# Mutating a minibinder against an AraC family regulator

The target is an AraC family transcriptional regulator from Limosilactobacillus reuteri.

Target sequence: MKEKYSHNSSLPFSNKEAQISRDLVIAIENRVNNDDEKPSFNFSDLCKELGISSGYGHRVFKKVYGTTPLHFIDREKYKKAQRLLEYSGNSIEEVAYMVGAANVSIFSKQFKKWSGYSPSEYRKQIIKKRSVRSKNQTGYFE

Starting binder sequence: DDYDFDFFDEYFEDEFKFNYKELADDLKAVKKSGKASDKEIKDLKDILKALKAYKKAYDASDDDDEKKEIRDDFYESFMKGSELADAILAAQ

Computed backbone of the complex, before any changes:
């Protein structure tokens, strides 16, 4: 997802809140999208790194982004799985590892729950979708 | 459609410990401040009890969807407690 954020005085949050939330999103994205290893972090540690309490971090994040940090992190992990299935020769096992799933079976079950397809089926669908992309894709990767 | 996640987040034990301690420390600060009513102190204590109850329910559950709901409820209660404590400490 691409978003350009610009503070607007009519928004229900301040410039400071917007900045803190943006820093938290960047930290989450850096930890999830690190291709060298599976994601391993607590949101509380990210708050500590920014010098804020966990309670404040959770509230500010939800206030600005409309979702909890937990929900946001899981969405980022799912998007990483989609990207790896789409763009690489990674095996399903490698994708499962890179998004922090305990094993391939668990990953496949959860991925099917989210997408409606097994990882292999999803890869087939995204390849077909890419062949007609000029009509319907404005995604981050394009 | 439903946000669903459980096998991607295996660190709830550490999150519980950290957030419970933070709110417990908030309660101590609230009491020391002298700014809280008896009701506000009771509300914070009740929230801390609820956080422990959510952790126990989480540990006892074998259902991934149930675990997710318990964690969502944990964080909702935690945020409410933290907001109450912050408001009390900011009062003049």
């Amino acid at each position: 997802m691409k978003e350009k954020y610009s503070h607007n005085s009519s928004l229900p949050f301040s410039n400071k809140e917007a900045q803190i939330s943006r820093d938290l999103v960047i930290a989450i994205e850096n930890r999830v999208n690190n291709d060298d290893e599976k994601p391993s972090f607590n949101f509380s540690d990210l708050c500590k790194e920014l010098g804020i309490s966990s309670g404040y971090g959770h509230r500010v994040f939800k206030k600005v982004y409309g979702t909890t940090p937990l929900h946001f992190i899981d969405r980022e992990k799912y998007k990483k799985a989609q990207r790896l299935l789409e763009y690489s020769g990674n095996s399903i096992e490698e994708v499962a590892y890179m998004v922090g799933a305990a094993n391939v079976s668990i990953f496949s079950k959860q991925f099917k729950k989210w997408s409606g397809y097994s990882p292999s089926e999803y890869r087939k669908q995204i390849i077909k979708k890419r062949s007609v992309r000029s009509k319907n894709q404005t995604g981050y990767f394009e | 459609d439903d946000y669903d996640f459980d096998f991607f987040d295996e660190y709830f034990e550490d999150e519980f410990k950290f957030n419970y301690k933070e709110l417990a420390d908030d309660l101590k600060a609230v009491k020391k401040s002298g700014k809280a009513s008896d009701k506000e102190i009771k509300d914070l204590k009740d929230i801390l009890k609820a956080l422990k109850a959510y952790k126990k329910a989480y540990d006892a559950s074998d259902d991934d969807d149930e675990k997710k709901e318990i964690r969502d409820d944990f964080y909702e209660s935690f945020m409410k407690g933290s907001e109450l404590a912050d408001a009390i400490l900011a009062a003049q």

Every structure and every effect of a mutation described here is a computed prediction, not a measurement.

(1) The first candidate carries Y3F, which removes a hydroxyl from the binder's N-terminal loop, where Y3 only grazes the target's H71. Predicted binding is about the same, and the starting design remains the running best. F3 makes no lasting contact with the target, which suggests that the tyrosine contributes little in this pose.

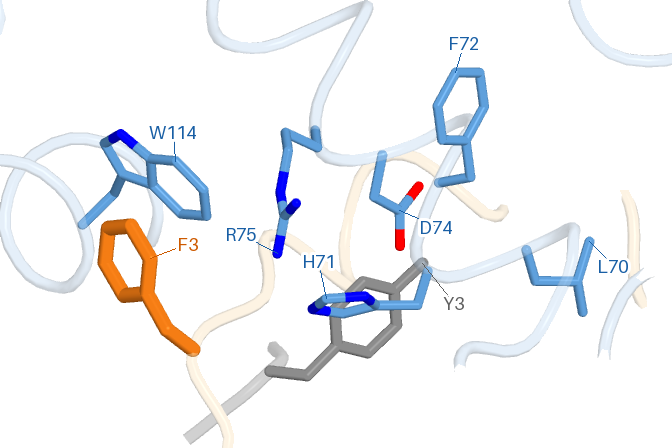
Y3F near target residues L70, H71 and D74, with the old side chain in gray, the new one in orange and the target's residues in blue. In every panel, a dashed line is a polar contact in that particular model; the description keeps to bonds found in a majority of the models.

(2) E15S shortens a side chain in the binder's helix 1. E15 rests against the target's N42 and forms hydrogen bonds with the backbone of F43 and S44 and with the S44 side chain. The mutation is predicted to destabilize the complex greatly and is dropped. The binder can no longer be placed reliably on the target. A carboxylate is a good acceptor for backbone NH groups, and serine probably has neither the reach nor the charge to replace it.

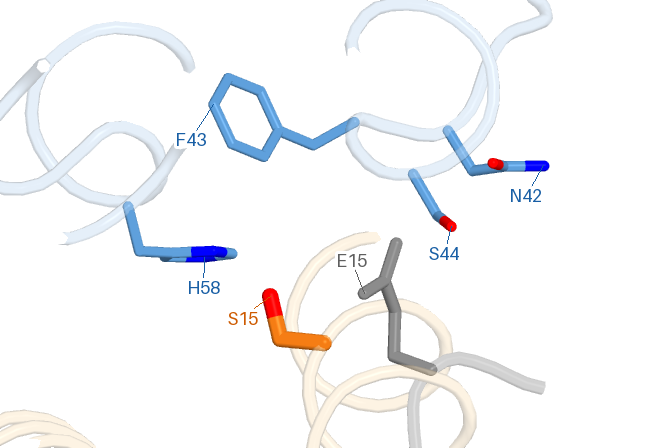
E15S with target residues N42, F43, S44 and H58.

(3) Y11N exchanges an aromatic ring in helix 1 for a small amide. The binder's Y11 makes only glancing contact with the target's F41 and N42. This candidate is predicted to boost binding and becomes the running best. N11 brushes the same two residues just as lightly, so the contacts do not explain the gain.

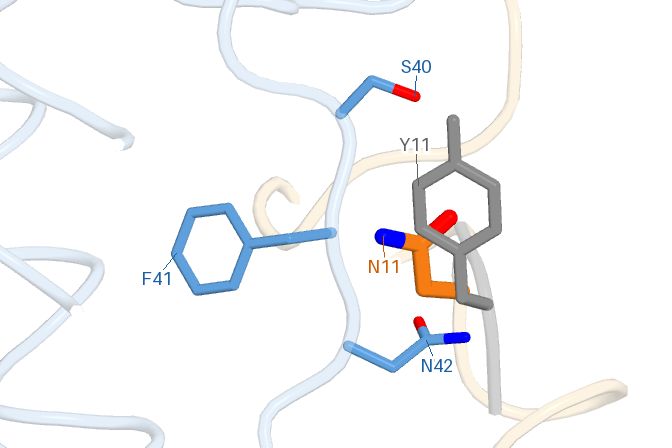
Y11N beside target residues S40, F41 and N42.

(4) E15Y puts an aromatic ring in place of the glutamate that lies against the target's N42 and hydrogen-bonds to F43 and S44. Predicted binding falls sharply, so E15 stays. No dependable pose emerges. Tyrosine has ample length, but its bulky, neutral side chain is presumably unable to accept several closely spaced hydrogen bonds as a carboxylate does.

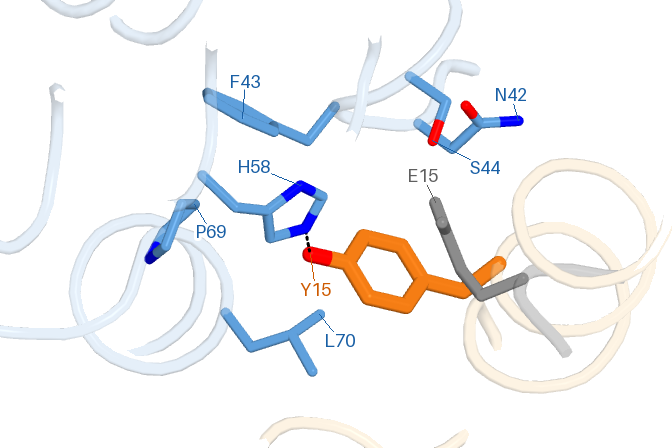
E15Y with target residues N42, F43, S44, H58 and L70.

(5) This candidate combines F7L, E15R and S82R. In the running best, the loop residue F7 leans on the target's K77, and E15 holds the N42 to S44 segment. S82, in the binder's helix 3, sits against the target's G55 and hydrogen-bonds to R59. Together the mutations are predicted to destabilize the complex severely, and none is kept. The pose is too uncertain to show new contacts. Arginine at 15 replaces an acceptor with a donor, and at 82 it could crowd G55 and repel R59, but the loss cannot be assigned to any one change.

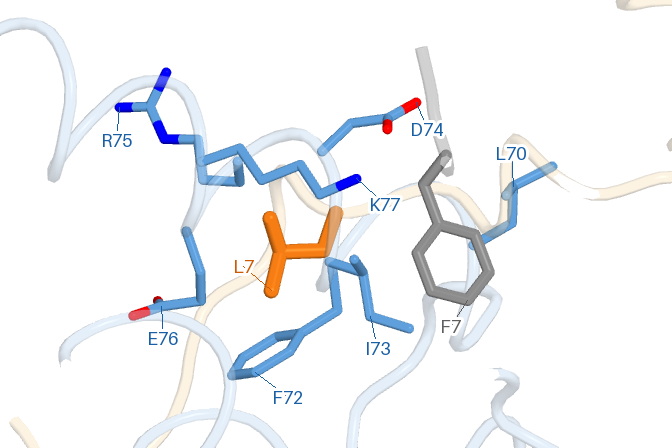
F7L in the superimposed designs, with target residues L70, I73, D74 and K77.

(6) F8T, D65S and E76M come next, as a set. The binder's loop residue F8 contacts the target's K77, while D65 and E76 in helix 3 form salt bridges with the target's K113 and K62, respectively. The set is predicted to diminish binding greatly, leaving the running best as it is. The binder finds no convincing position. Losing two charge pairs and an aromatic contact is a plausible cause, though their separate shares are unknown.

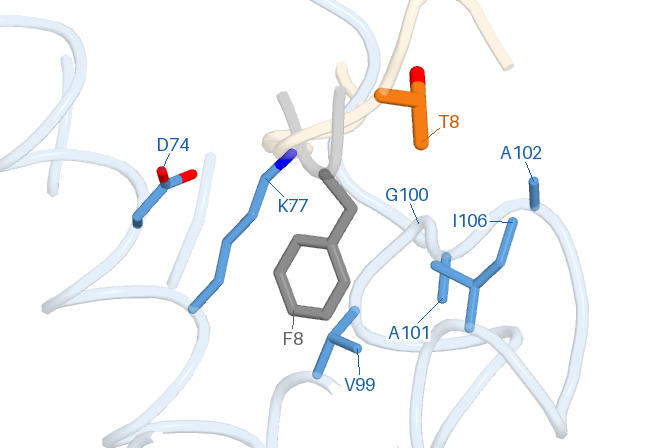
F8T in the superimposed designs, with target residues K77, V99, A101, A102 and I106.

(7) D4G removes an acidic side chain from the N-terminal loop, where D4 has no persistent contact with the target. The mutation is predicted to stabilize the complex, and it joins Y11N in the running best. G4 has no stable partner either, so any benefit appears to be indirect. Glycine allows backbone angles that other residues disfavor, which may help the loop settle, and the reduced negative charge could also matter.

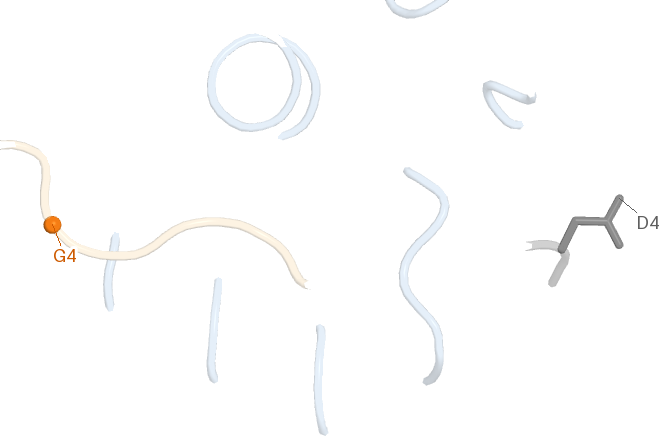
D4G in the superimposed designs, with no target residue near enough to be drawn.

(8) F5L, N11S and Y75W alter three parts of the binder at once. F5 in the loop lies against the target's Q110 and K113, N11 in helix 1 skims F41 and N42, and Y75 in helix 3 rests on H58 and L70. A large loss of binding is predicted, and all three mutations are discarded. There is no trustworthy pose to inspect. Tryptophan may be too large for its site, or leucine may cover less surface than phenylalanine, but this candidate isolates neither effect, nor that of the serine.

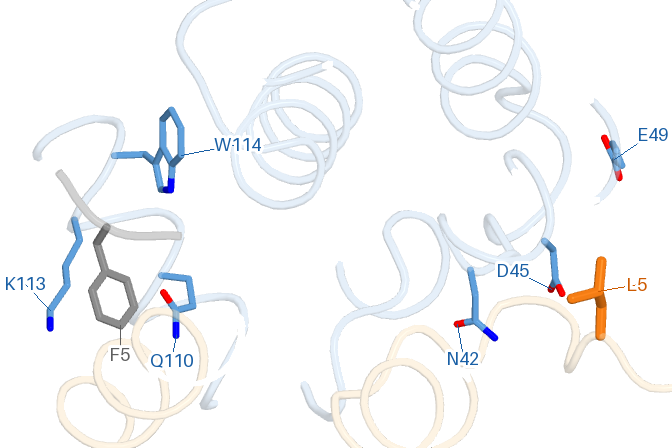
F5L in the superimposed designs, with target residues including Q110, K113 and W114.

(9) D73S removes a negative charge from helix 3, at a position with no regular partner on the target. The predicted stability of the complex hardly moves, and the running best keeps D73. Serine does not engage the target either, consistent with a position that has little role in the interface.

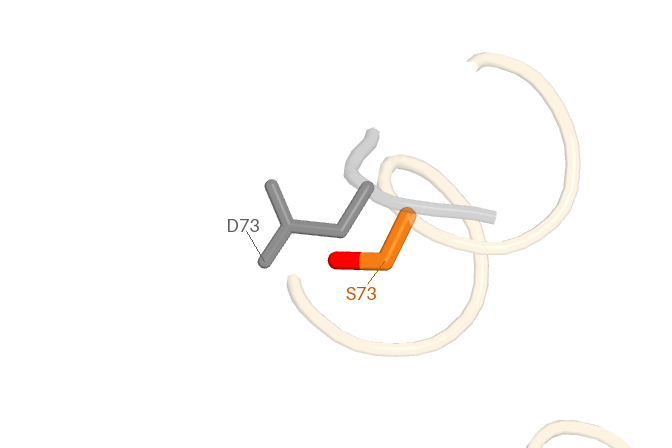
D73S, with no target residue close enough to appear.

(10) N19M replaces a polar amide in helix 1 with a longer, hydrophobic side chain. The binder's N19 forms a hydrogen bond with the target's S54. The change is predicted to destabilize the complex substantially and is not carried forward. M19 reaches the target's H58, and the pose shifts. The binder's E15 gains contact with F43, while F5 leaves Q110 and D6 moves away from the like-charged D74. The new packing apparently cannot make up for the lost hydrogen bond, which may help keep helix 1 in register.

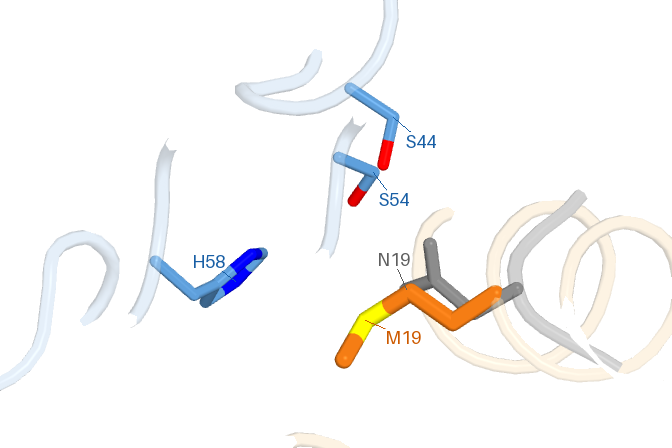
N19M with target residues S44, S54 and H58.

(11) D9V places a branched hydrophobic residue in the N-terminal loop, where D9 makes no sustained contact with the target. Binding is predicted to be essentially unchanged, so the running best stands. V9 also lacks a steady partner. Its neighbor F8 picks up a contact with the target's V99, a reminder that an added contact need not mean a better design.

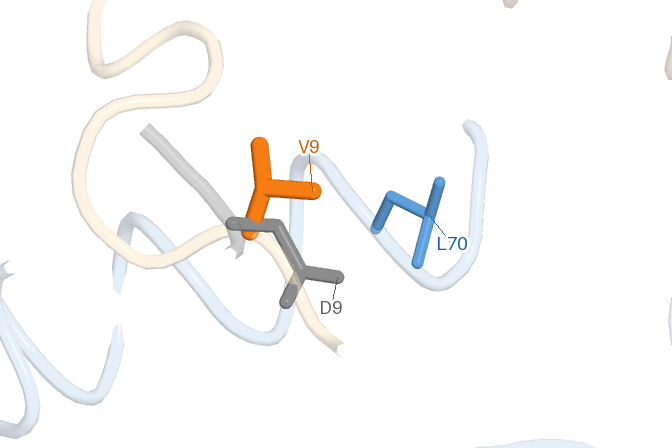
D9V with target residue L70.

(12) Y75M trades a ring in helix 3 for a flexible chain. The binder's Y75 lies across both H58 and L70 of the target. This mutation is predicted to diminish binding, and the tyrosine is retained. M75 still meets H58 but loses L70. A broad, rigid ring probably spans these two residues better than a slender methionine, so hydrophobicity alone seems insufficient here.

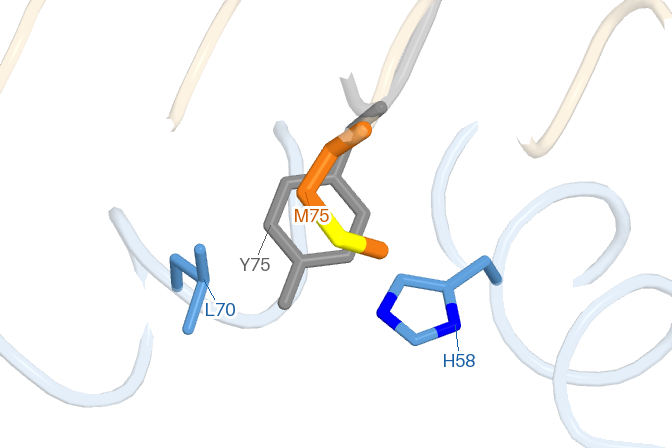
Y75M with target residues H58 and L70.

(13) E15Q keeps the length of the side chain while turning its acid into an amide. In the running best, E15 touches the target's N42 and hydrogen-bonds to the backbone of F43 and S44. The complex is predicted to be far less stable, and the mutation is rejected. As with serine and tyrosine, the binder's placement becomes uncertain. Because glutamine is so close to glutamate in shape, this is the clearest sign that the site depends on a charged group with two acceptor oxygens.

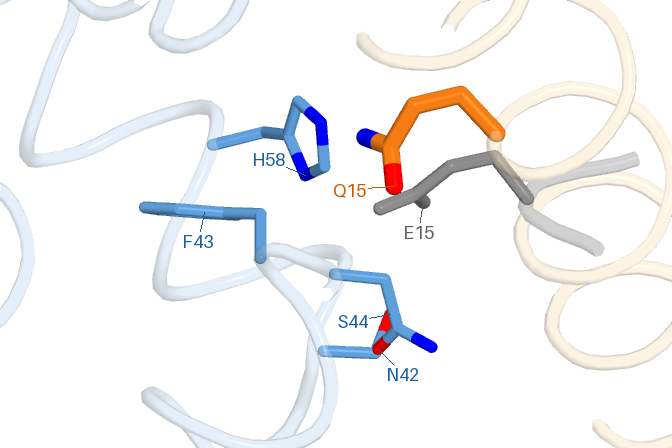
E15Q with target residues N42, F43, S44 and H58.

(14) Y75F removes only the hydroxyl from the ring that contacts the target's H58 and L70. Predicted binding holds about level, and Y75 stays in the running best. F75 preserves both contacts, although the binder's F7 loses touch with the target's Q110. Taken with the methionine result, this suggests that the ring does the work and the hydroxyl is dispensable.

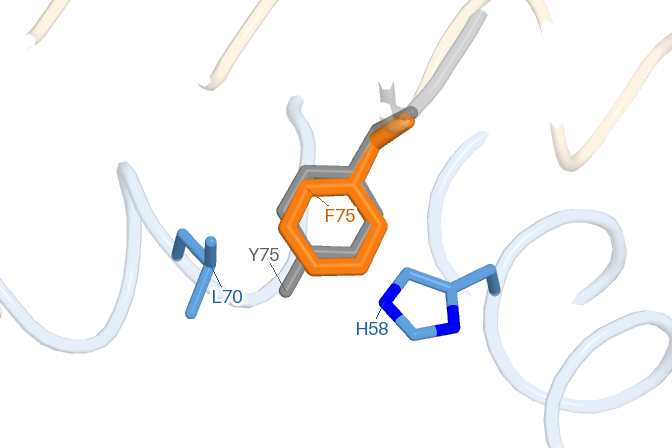
Y75F with target residues H58 and L70.

(15) N19T puts a shorter, branched polar residue where the asparagine hydrogen-bonds to the target's S54. It is predicted to destabilize the complex and is set aside. T19 only grazes the target's S44, and the binder's neighboring F18 loses its contact with S54. Neither threonine nor methionine preserves the hydrogen bond, so asparagine probably offers the reach and geometry that it requires.

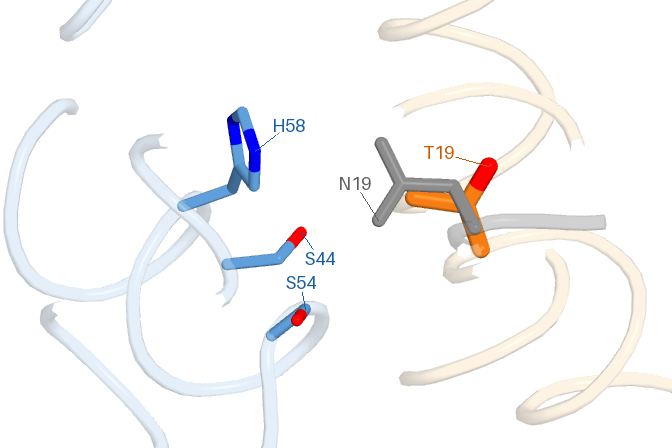
N19T with target residues S44, S54 and H58.

(16) E83D keeps a negative charge in helix 3 but shortens the side chain by one methylene. The binder's E83 lies against the target's R59. The mutation is predicted to diminish binding steeply, so the glutamate remains. With no reliable pose, the reason is uncertain. Aspartate may be too short to lie along the arginine, and it is also less favorable in a helix.

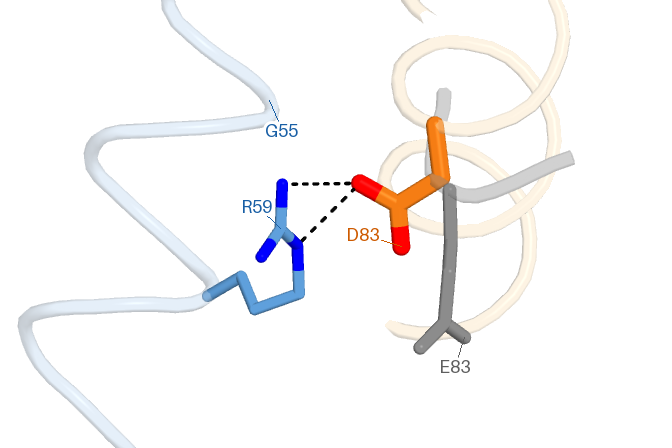
E83D with target residues G55 and R59.

(17) This candidate brings together Y3F, F18K and D64F. In the running best, the loop residue Y3 rests on the target's H71, F18 in helix 1 covers S44 and S54, and D64 in helix 3 just brushes K109. The combination is predicted to stabilize the complex and becomes the running best. F3 has no lasting target contact, K18 forms a salt bridge with the target's D45, and F64 settles against I106. A new charge pair and a new hydrophobic contact could both help. Y3F alone makes little difference in the starting design, which points toward the other two mutations, but neither is tested by itself.

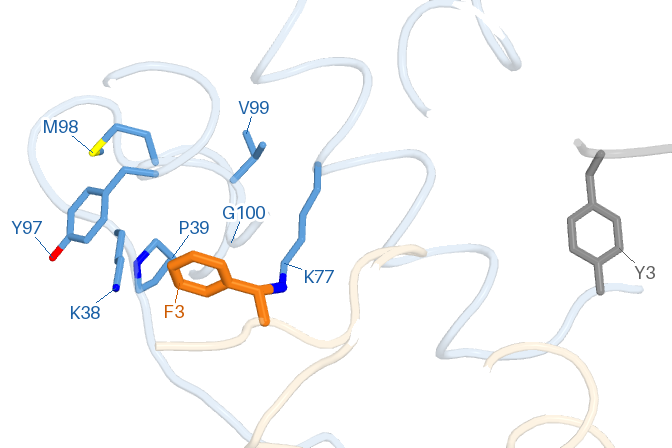
Y3F in the superimposed designs, with target residues K38, P39, K77, Y97 and V99.

The best design overall is candidate 17, which carries Y3F, D4G, Y11N, F18K and D64F. It is predicted to bind far better than the starting design, and its interface is modelled with confidence.

Final binder sequence: DDFGFDFFDENFEDEFKKNYKELADDLKAVKKSGKASDKEIKDLKDILKALKAYKKAYDASDDFDEKKEIRDDFYESFMKGSELADAILAAQ

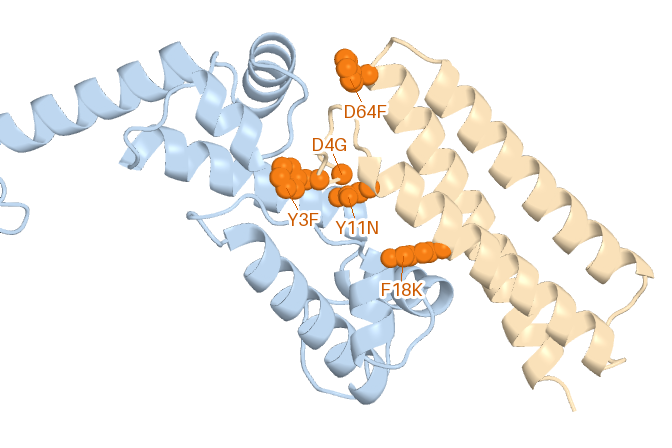
The whole final complex, with the target in pale blue, the binder in pale orange and the side chains that differ from the start as orange spheres.

Against this target, the predictions favor precise polar contacts from the binder's helix 1. The best-supported requirement is glutamate at 15, facing the backbone of the target's F43 and S44, followed by asparagine at 19 for the hydrogen bond to S54. Asparagine is preferred to tyrosine at 11, and in the final model it hydrogen-bonds to the backbone of the target's F41. The binder's K18 pairs with D45, while E22, which is never varied, engages the backbone of S54 and G55.

On helix 3, the predictions favor tyrosine or phenylalanine at 75 to span the target's H58 and L70, and glutamate at 83 against R59. In the final model, the binder's F78, M79, S82 and D86 complete the patch on the target's S54 to R59 stretch. Further out, its D65, E76 and R71 pair with the target's K113, K62 and D74, respectively, and its phenylalanines at 5, 7, 8 and 64 cover a largely hydrophobic surface that includes Y78, A101, A102, I106 and F107. These supporting contacts are not tested singly, and those of the loop vary between models. Glycine is favored over aspartate at binder position 4, while the single changes at 3, 9 and 73 matter little.

The changes to avoid, by these predictions, are replacing the carboxylate at 15, giving up the hydrogen bond at 19, removing the ring at 75 and shortening the acid at 83. Even substitutions as conservative as E15Q and E83D carry a large predicted cost, so both the chemistry and the reach of a side chain need to match its site.